Designing a minibinder against a tick MD-2-related lipid-recognition protein

The target is an MD-2-related lipid-recognition domain-containing protein from Ixodidae, or possibly one domain of it.

Target sequence: MARQYASLAFCLLAITAPVVYGEFSTVQVEPCSEGSTSFVDAVRMTHCSKLPCVVTLNDKPSVEVDFRAARDSKTLRVRVLGAIGDVKPQPFPQFKTDACSFMGVPCPLEAGKSYTAKFDLTMSPSFPPVTAKAVFKGQDAAGEFFCFRVPVELKH

Starting binder, 65 residues: QPPSSLSPENQELLRAQVRVIRDFFRQNGVPFTLEAYWDFTGDGDGLSDQDFADFEVAYREVQAE

This is the structural model for those sequences.
Amino acid sequence: MARQYASLAFCLLAITAPVVYGEFSTVQVEPCSEGSTSFVDAVRMTHCSKLPCVVTLNDKPSVEVDFRAARDSKTLRVRVLGAIGDVKPQPFPQFKTDACSFMGVPCPLEAGKSYTAKFDLTMSPSFPPVTAKAVFKGQDAAGEFFCFRVPVELKH
Amino acid sequence: QPPSSLSPENQELLRAQVRVIRDFFRQNGVPFTLEAYWDFTGDGDGLSDQDFADFEVAYREVQAE
Repeated sequence: MARQYASLAFCLLAITAPVVYGEFSTVQVEPCSEGSTSFVDAVRMTHCSKLPCVVTLNDKPSVEVDFRAARDSKTLRVRVLGAIGDVKPQPFPQFKTDACSFMGVPCPLEAGKSYTAKFDLTMSPSFPPVTAKAVFKGQDAAGEFFCFRVPVELKH
Repeated sequence: QPPSSLSPENQELLRAQVRVIRDFFRQNGVPFTLEAYWDFTGDGDGLSDQDFADFEVAYREVQAE
């Protein structure tokens, strides 16, 4: 079974099925808290050549996170949340959070090694047109590996 | 059901986010129950009892629409 380089039907090469594509840009992210990006080496996103990232309902942004594992772990979950105003972040609609299975991360994680998690975001037509922060958290049952925020502007 | 601790404006923003999750569940054929909503909101990392109470208020308000 291929983890990162699965068969074409299982691999993220499914991004080649839509006619829409974008170029990746390096994104300057904000930490969620002190130290929460200490092991994040780079974040790249499509549809985000400047901040705030302007995203429409027809866009499907792709995200790549280069990070170092601060400790050993058998698992990694990457969740995306949306934060509007002073409201606590709420989950972005995403059922496939296991980075080992769906984001090309070869688990187990080994302390000190570098990894890249790759995933897409699906916009919901129910999102209001707002300015918000997209929050990206990588964690296992024992705690956090990274947390960062990207300012976004959602448009219809 | 404890009352929301959020301002009316922030409670409306929370309802908007709950509607996004509801619609996602509907699109995937998954019943939007309170238990499923709480499971979907994750492990509760960094959330207080009041945060969960505010979410439940927003969930019930959205379901009453």

All structures and binding outcomes here come from computational prediction, and none has been measured.

1. The first trial is V20I, in the binder's first helix. The starting design, our baseline, has no reliable docked position, so Val20 has no known contacts. The variant is predicted to bind about as tightly as the baseline. It has no reliable position either, so one extra methylene group apparently isn't enough to settle the complex. Val20 stays.

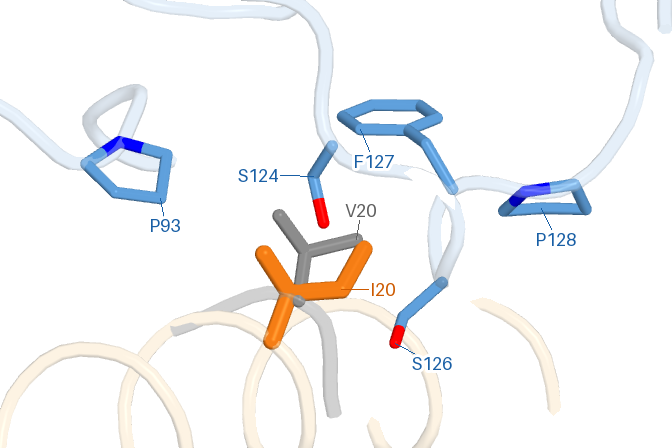
V20I near target Pro93, Ser124, Ser126, Phe127 and Pro128, with the old side chain in gray, the new one in orange and target residues in blue. The close-ups each come from a single predicted structure, whose polar contacts are dashed; the text counts only contacts that most of the models share.

2. D45W replaces an acidic loop residue, again with no assignable partners, with a large aromatic one. Here's the deal with this variant: its predicted binding is about the same. The placement remains uncertain, so we learn little about what this loop prefers, and the mutation is dropped.

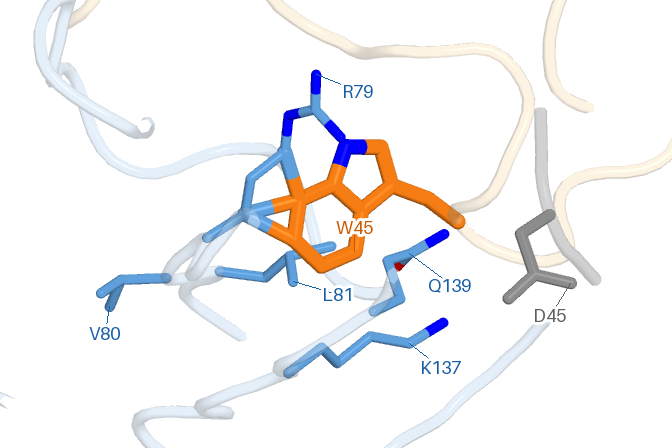
D45W with target Arg79, Val80, Leu81, Lys137 and Gln139.

3. Q17N shortens an amide side chain in the first helix, where Gln17 has no dependable contacts to read. The change seems to do nothing for predicted binding. The binder still doesn't dock convincingly, and the baseline keeps its glutamine.

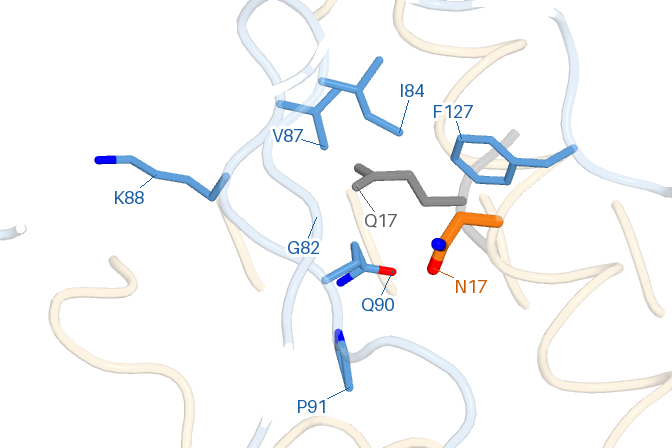
Q17N with target residues including Gly82, Ile84, Val87 and Gln90.

4. F55I trades an aromatic ring in the third helix for a branched aliphatic group. What Phe55 touches is likewise unknown. The resulting binder is computed to be roughly level with the baseline. With neither version firmly placed, there are no contacts to interpret, and Phe55 is retained.

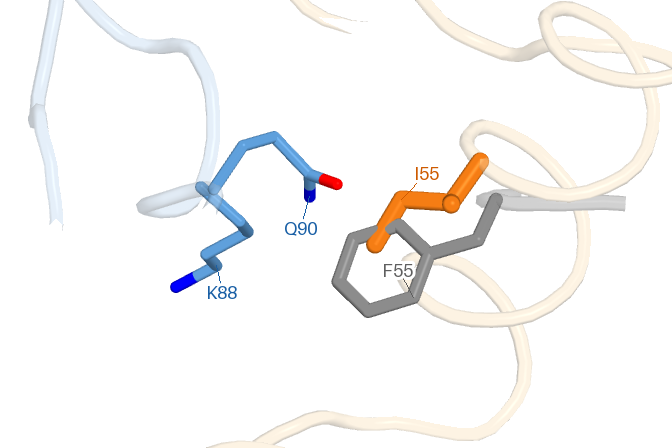
F55I with target Lys88 and Gln90.

5. L13N puts a small polar residue in the first helix, replacing a leucine with no established partners. The prediction for this one is that it binds the target better. The binder now takes up a defined position, with Asn13 resting against Ile84 in a target loop. That contact hardly explains the gain, since leucine would ordinarily suit an isoleucine neighbor. Perhaps the smaller side chain lets the helix seat itself, or removes a greasy spot that encouraged competing arrangements. L13N joins the baseline.

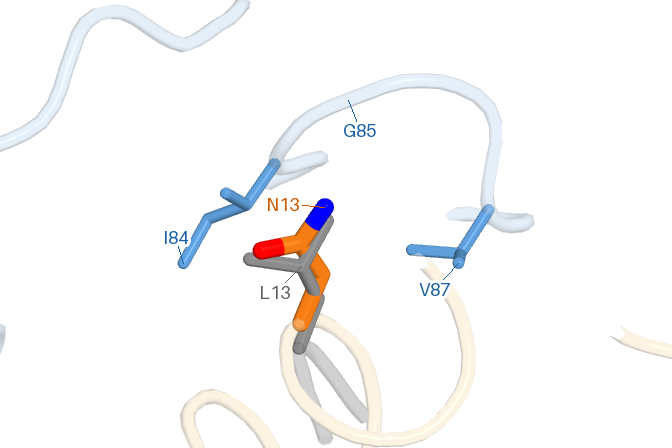
L13N with target Ile84, Gly85 and Val87.

6. A16I enlarges a first-helix alanine that lies against the target's Pro128. The change seems to help predicted binding. Ile16 keeps the same partner, but contacts shift along the helix. The binder's Val20 picks up target Ser124, Ile21 reaches Phe92, and Asp23 forms a hydrogen bond to Ser124. In exchange, Val20 leaves target Pro93, Phe24 leaves Phe95, and Asp23 stops packing against Ser126. My reading is that the larger hydrophobic group fills the space beside the proline ring and nudges the helix into a better fit. A16I is carried forward.

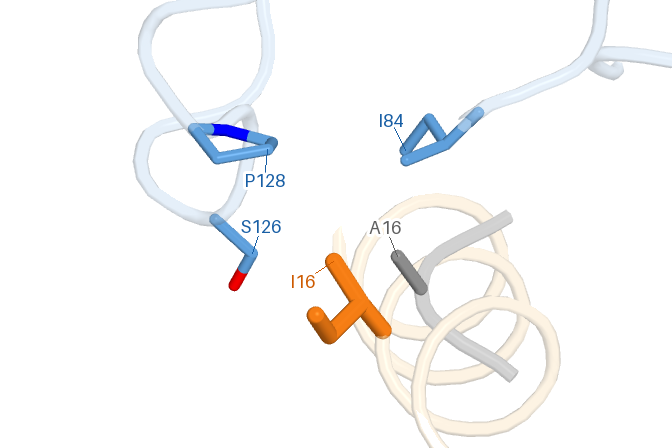
A16I with target Ile84, Ser126 and Pro128.

7. G44V adds a side chain to a binder loop, at a glycine whose backbone hydrogen-bonds to Lys137 on a target strand. The variant comes out as a looser binder than the baseline in the prediction. Val44 touches target Leu81, but the Lys137 bond is gone, along with the three contacts that A16I brought. New ones, from the binder's Asn10 to target Asp86 and from Gln17 to Gln90, evidently don't compensate. Glycine allows backbone angles that valine resists, so the loop probably changes shape and disturbs the rest of the interface. Gly44 stays.

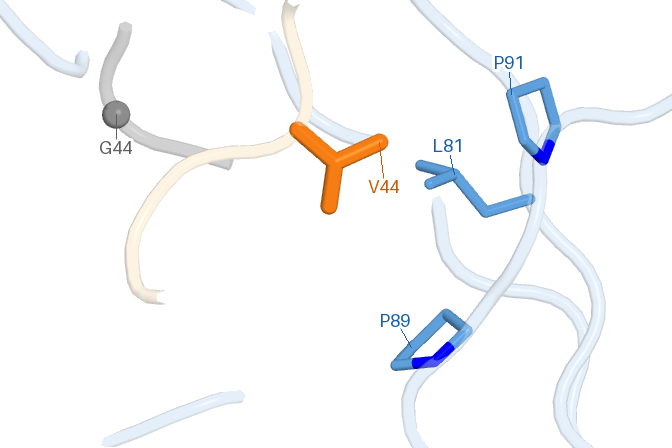
G44V, with the old binder laid onto the new pose, beside target Leu81, Pro89 and Pro91.

8. R19E reverses the charge of a first-helix arginine that only grazes the target's Ser126. Here's how it goes: predicted binding is much worse. Glu19 has no consistent contact with the target. The binder's Asp23 loses both its hydrogen bond and its packing with target Ser124, and Ile21 loses Phe92, although Gln17 gains Gln90. So faint an original contact doesn't account for the drop. One possibility is that Arg19 steadies Asp23, one helical turn away, whereas glutamate repels it and adds to an already acidic binder. The mutation is discarded.

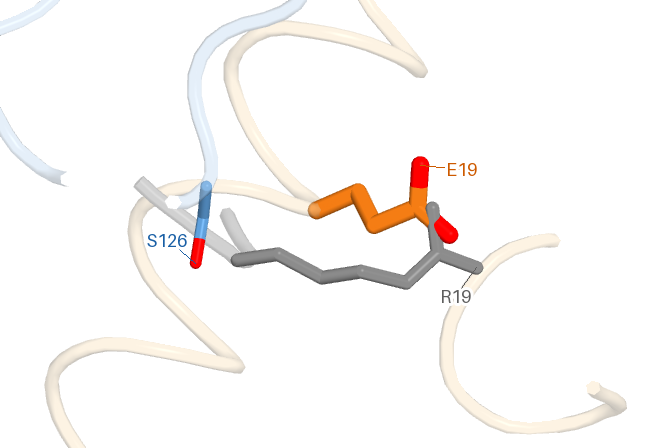
R19E with target Ser126.

9. V20F puts a ring where the binder's Val20 now nestles among target Phe92, Ser124, Ser126 and Phe127. The change seems to hurt predicted binding a great deal. Phe20 keeps those partners except Ser126 and reaches target Leu154, while the binder's Phe40 gains Gln94. However, Asp23 and Phe24 stop packing on target Ser124, and Phe24 also loses Met123. The ring is probably too large for the pocket and props the next helical turn away from the target. The baseline keeps valine.

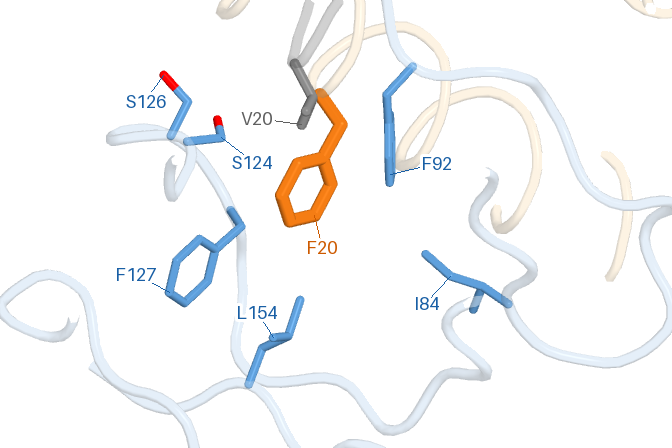
V20F with target Ile84, Phe92, Ser124, Ser126, Phe127 and Leu154.

10. F25W enlarges a first-helix aromatic that sits against the target's Pro93. The resulting binder is predicted to be far weaker than the baseline. Trp25 holds on to Pro93 and adds target Phe95, but the binder's Asp23 lets go of Ser124 and Phe24 loses Met123. Accommodating the indole may shift the helix, so that a local gain costs contacts on the other side. Phe25 remains.

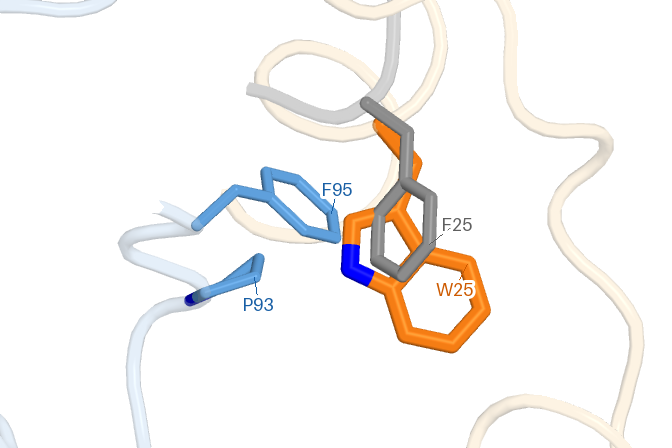
F25W with target Pro93 and Phe95.

11. N28E introduces a negative charge toward the end of the first helix, where Asn28 has no regular contact with the target. The story with this variant is that it is expected to bind about the same. Glu28 lies against target Phe95, while the binder's Phe24 loses Met123. This looks like an edge position where a flexible polar residue can stay solvated and contribute little. The baseline is unchanged.

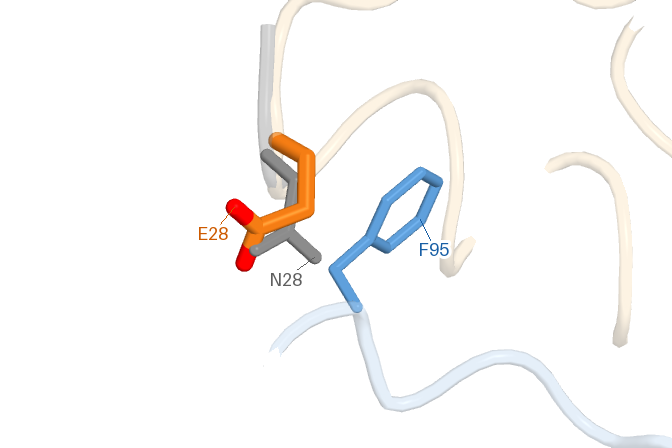
N28E with target Phe95.

12. V20K places a long, charged side chain at the binder valine surrounded by target Phe92, Ser124, Ser126 and Phe127. The change appears to hurt badly in the prediction. The binder no longer has a credible docked position at all. Burying an amine between two phenylalanines without an acidic partner is costly, which is the likely cause. Together with V20F, this suggests a pocket for something compact and nonpolar. Isoleucine was tried only before the binder docked, so its fit remains open. Val20 is kept.

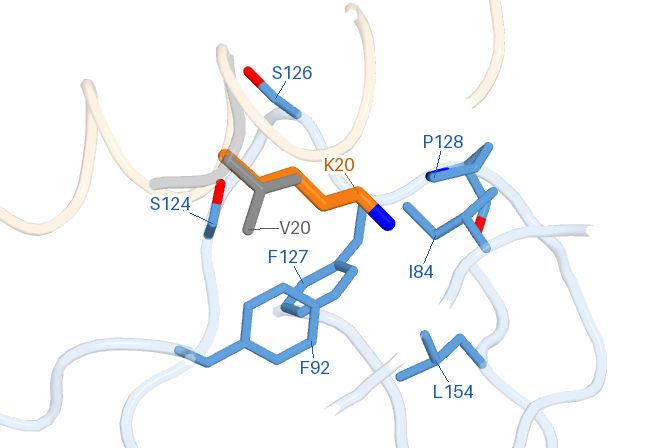
V20K, with the variant laid onto the earlier design's pose, among target residues including Phe92, Ser124, Ser126 and Phe127.

13. N28Y puts an aromatic ring in place of the binder's Asn28, which has no lasting target partner in the baseline. This variant is modelled as a much looser binder. Tyr28 packs against target Phe95, and Asn10 gains a hydrogen bond to the backbone of target Asp86. Meanwhile, the binder's Asp23 stops packing on Ser124 and Pro125, and Phe24 loses Met123. Glutamate also reached Phe95 and gave up the Met123 contact without a penalty, so the likelier problem is a rigid, bulky ring displacing Asp23 from its loop. Asn28 stays.

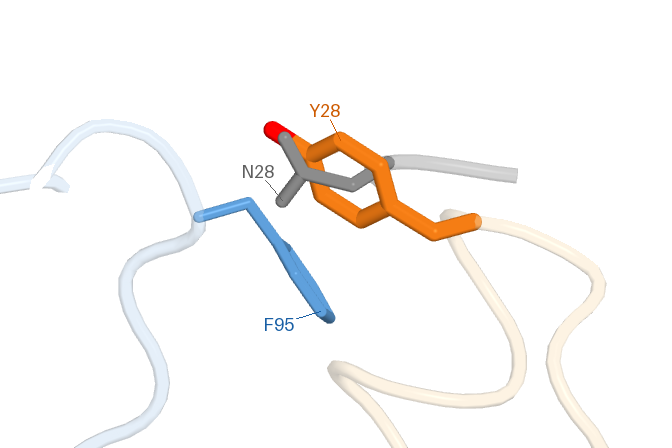
N28Y with target Phe95.

14. F25M swaps the binder ring that rests on target Pro93 for a flexible chain. Here's the deal: the variant is predicted to bind far worse. Met25 only brushes Pro93, the binder's Asp23 loses its packing on target Ser124, and Phe24 loses Met123 and Phe127. With tryptophan also doing poorly, a phenyl ring seems to have the size and shape needed to brace this end of the helix. The mutation is not kept.

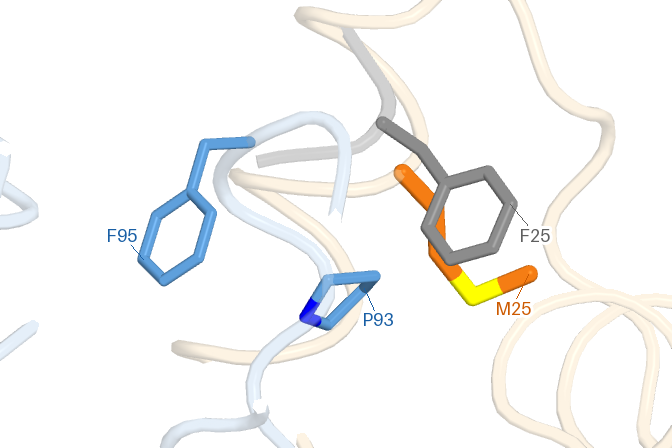
F25M with target Pro93 and Phe95.

15. D51P changes a third-helix aspartate that packs against the target's Lys88 and forms a salt bridge with it. The change seems to hurt predicted binding severely. Pro51 makes no steady contact, and the whole binder shifts. Its Gln17 loses a hydrogen bond to the backbone of target Ile84, Val20 loses Ser124, and Ile21 loses Phe92, despite new contacts from Asn10 to Asp86 and Gln17 to Gln90. Proline removes the charge and may also distort the helix, and this trial can't separate the two effects. Asp51 is retained.

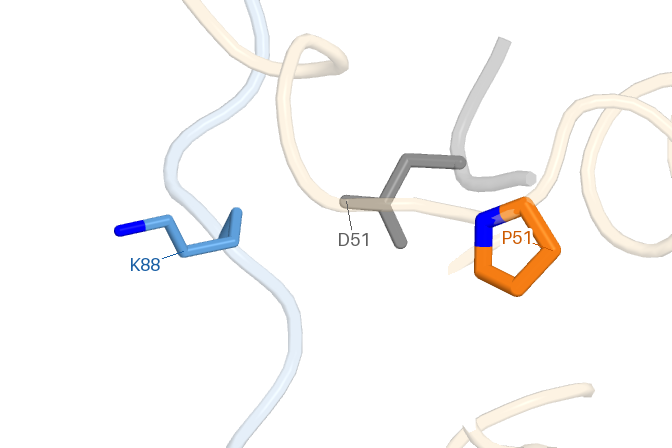
D51P with target Lys88.

16. Q17L makes a first-helix position nonpolar. The binder's Gln17 hydrogen-bonds to the backbone of target Gly82 and Ile84 and also packs against Ile84. The resulting binder is predicted to be far tighter than the baseline. Leu17 gives up those hydrogen bonds and fits among target Ile84, Val87, Gln90 and Phe92. The binder's Asn10 gains packing and a hydrogen bond with target Asp86, while Phe24 loses Met123 and Phe127, and Gln27 loses its bond to the Met123 backbone. The Asn10 contacts also appeared in poorer variants, so the likelier explanation is that leucine fills a largely hydrophobic hollow without the cost of stripping water from an amide. Asparagine, tried before the binder docked, offered no such nonpolar surface. Q17L enters the baseline.

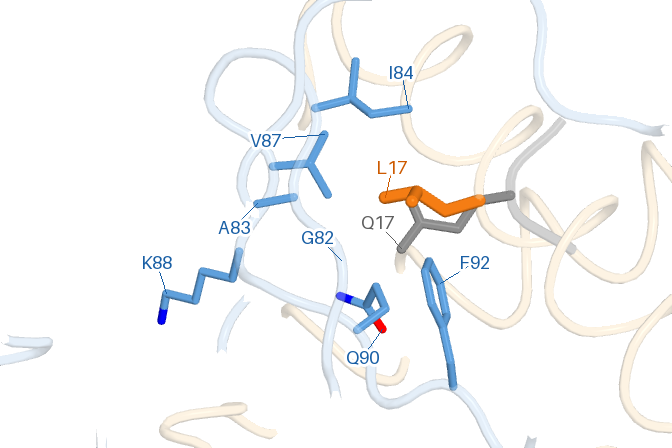
Q17L with target residues including Gly82, Ile84, Val87, Gln90 and Phe92.

The best design overall combines L13N, A16I and Q17L. It has a confidently modelled interface and is predicted to bind far better than the starting design.

Final binder: QPPSSLSPENQENLRILVRVIRDFFRQNGVPFTLEAYWDFTGDGDGLSDQDFADFEVAYREVQAE

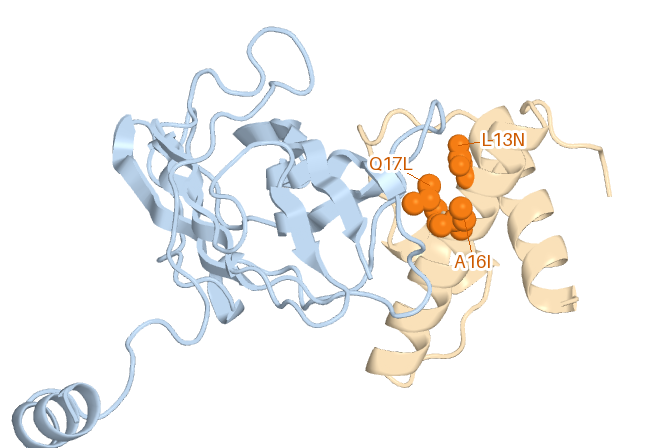
The whole final complex, with the target in pale blue, the binder in pale orange and the side chains that differ from the start as orange spheres.

So what does this target want? The predictions favor a helix laid against its Ile84 to Gln94 and Thr122 to Pro128 loops, with a closely fitted hydrophobic face. On the binder, that means leucine at 17 between target Ile84 and Phe92, isoleucine at 16 against Pro128, compact valine at 20 beside Phe127, and phenylalanine at 25 on Pro93. The binder's Leu14, Ile21 and Phe24 extend this face, and Tyr37 and Phe40 meet target Pro91 from the second helix, though none of these five was varied.

Around that core, the predictions favor polar residues: asparagine over leucine at binder position 13, Asp23 hydrogen-bonding to target Ser124 and Ser126, and arginine over glutamate at 19. They also favor keeping the binder's Gly44 for its backbone bond to target Lys137, and Asp51 opposite Lys88. The binder's Asp45 ends up in salt bridges with target Arg79 and Lys137, although it was only mutated before there was a defined interface.

The things to avoid, going by these predictions, are bulk or charge at binder position 20, a larger ring or a flexible chain at 25, a bulky aromatic at 28, valine at 44 and proline at 51. Reaching for target Phe95 brings no predicted benefit, and the favored side chains are those that fill the available space while leaving the rest of the helix seated.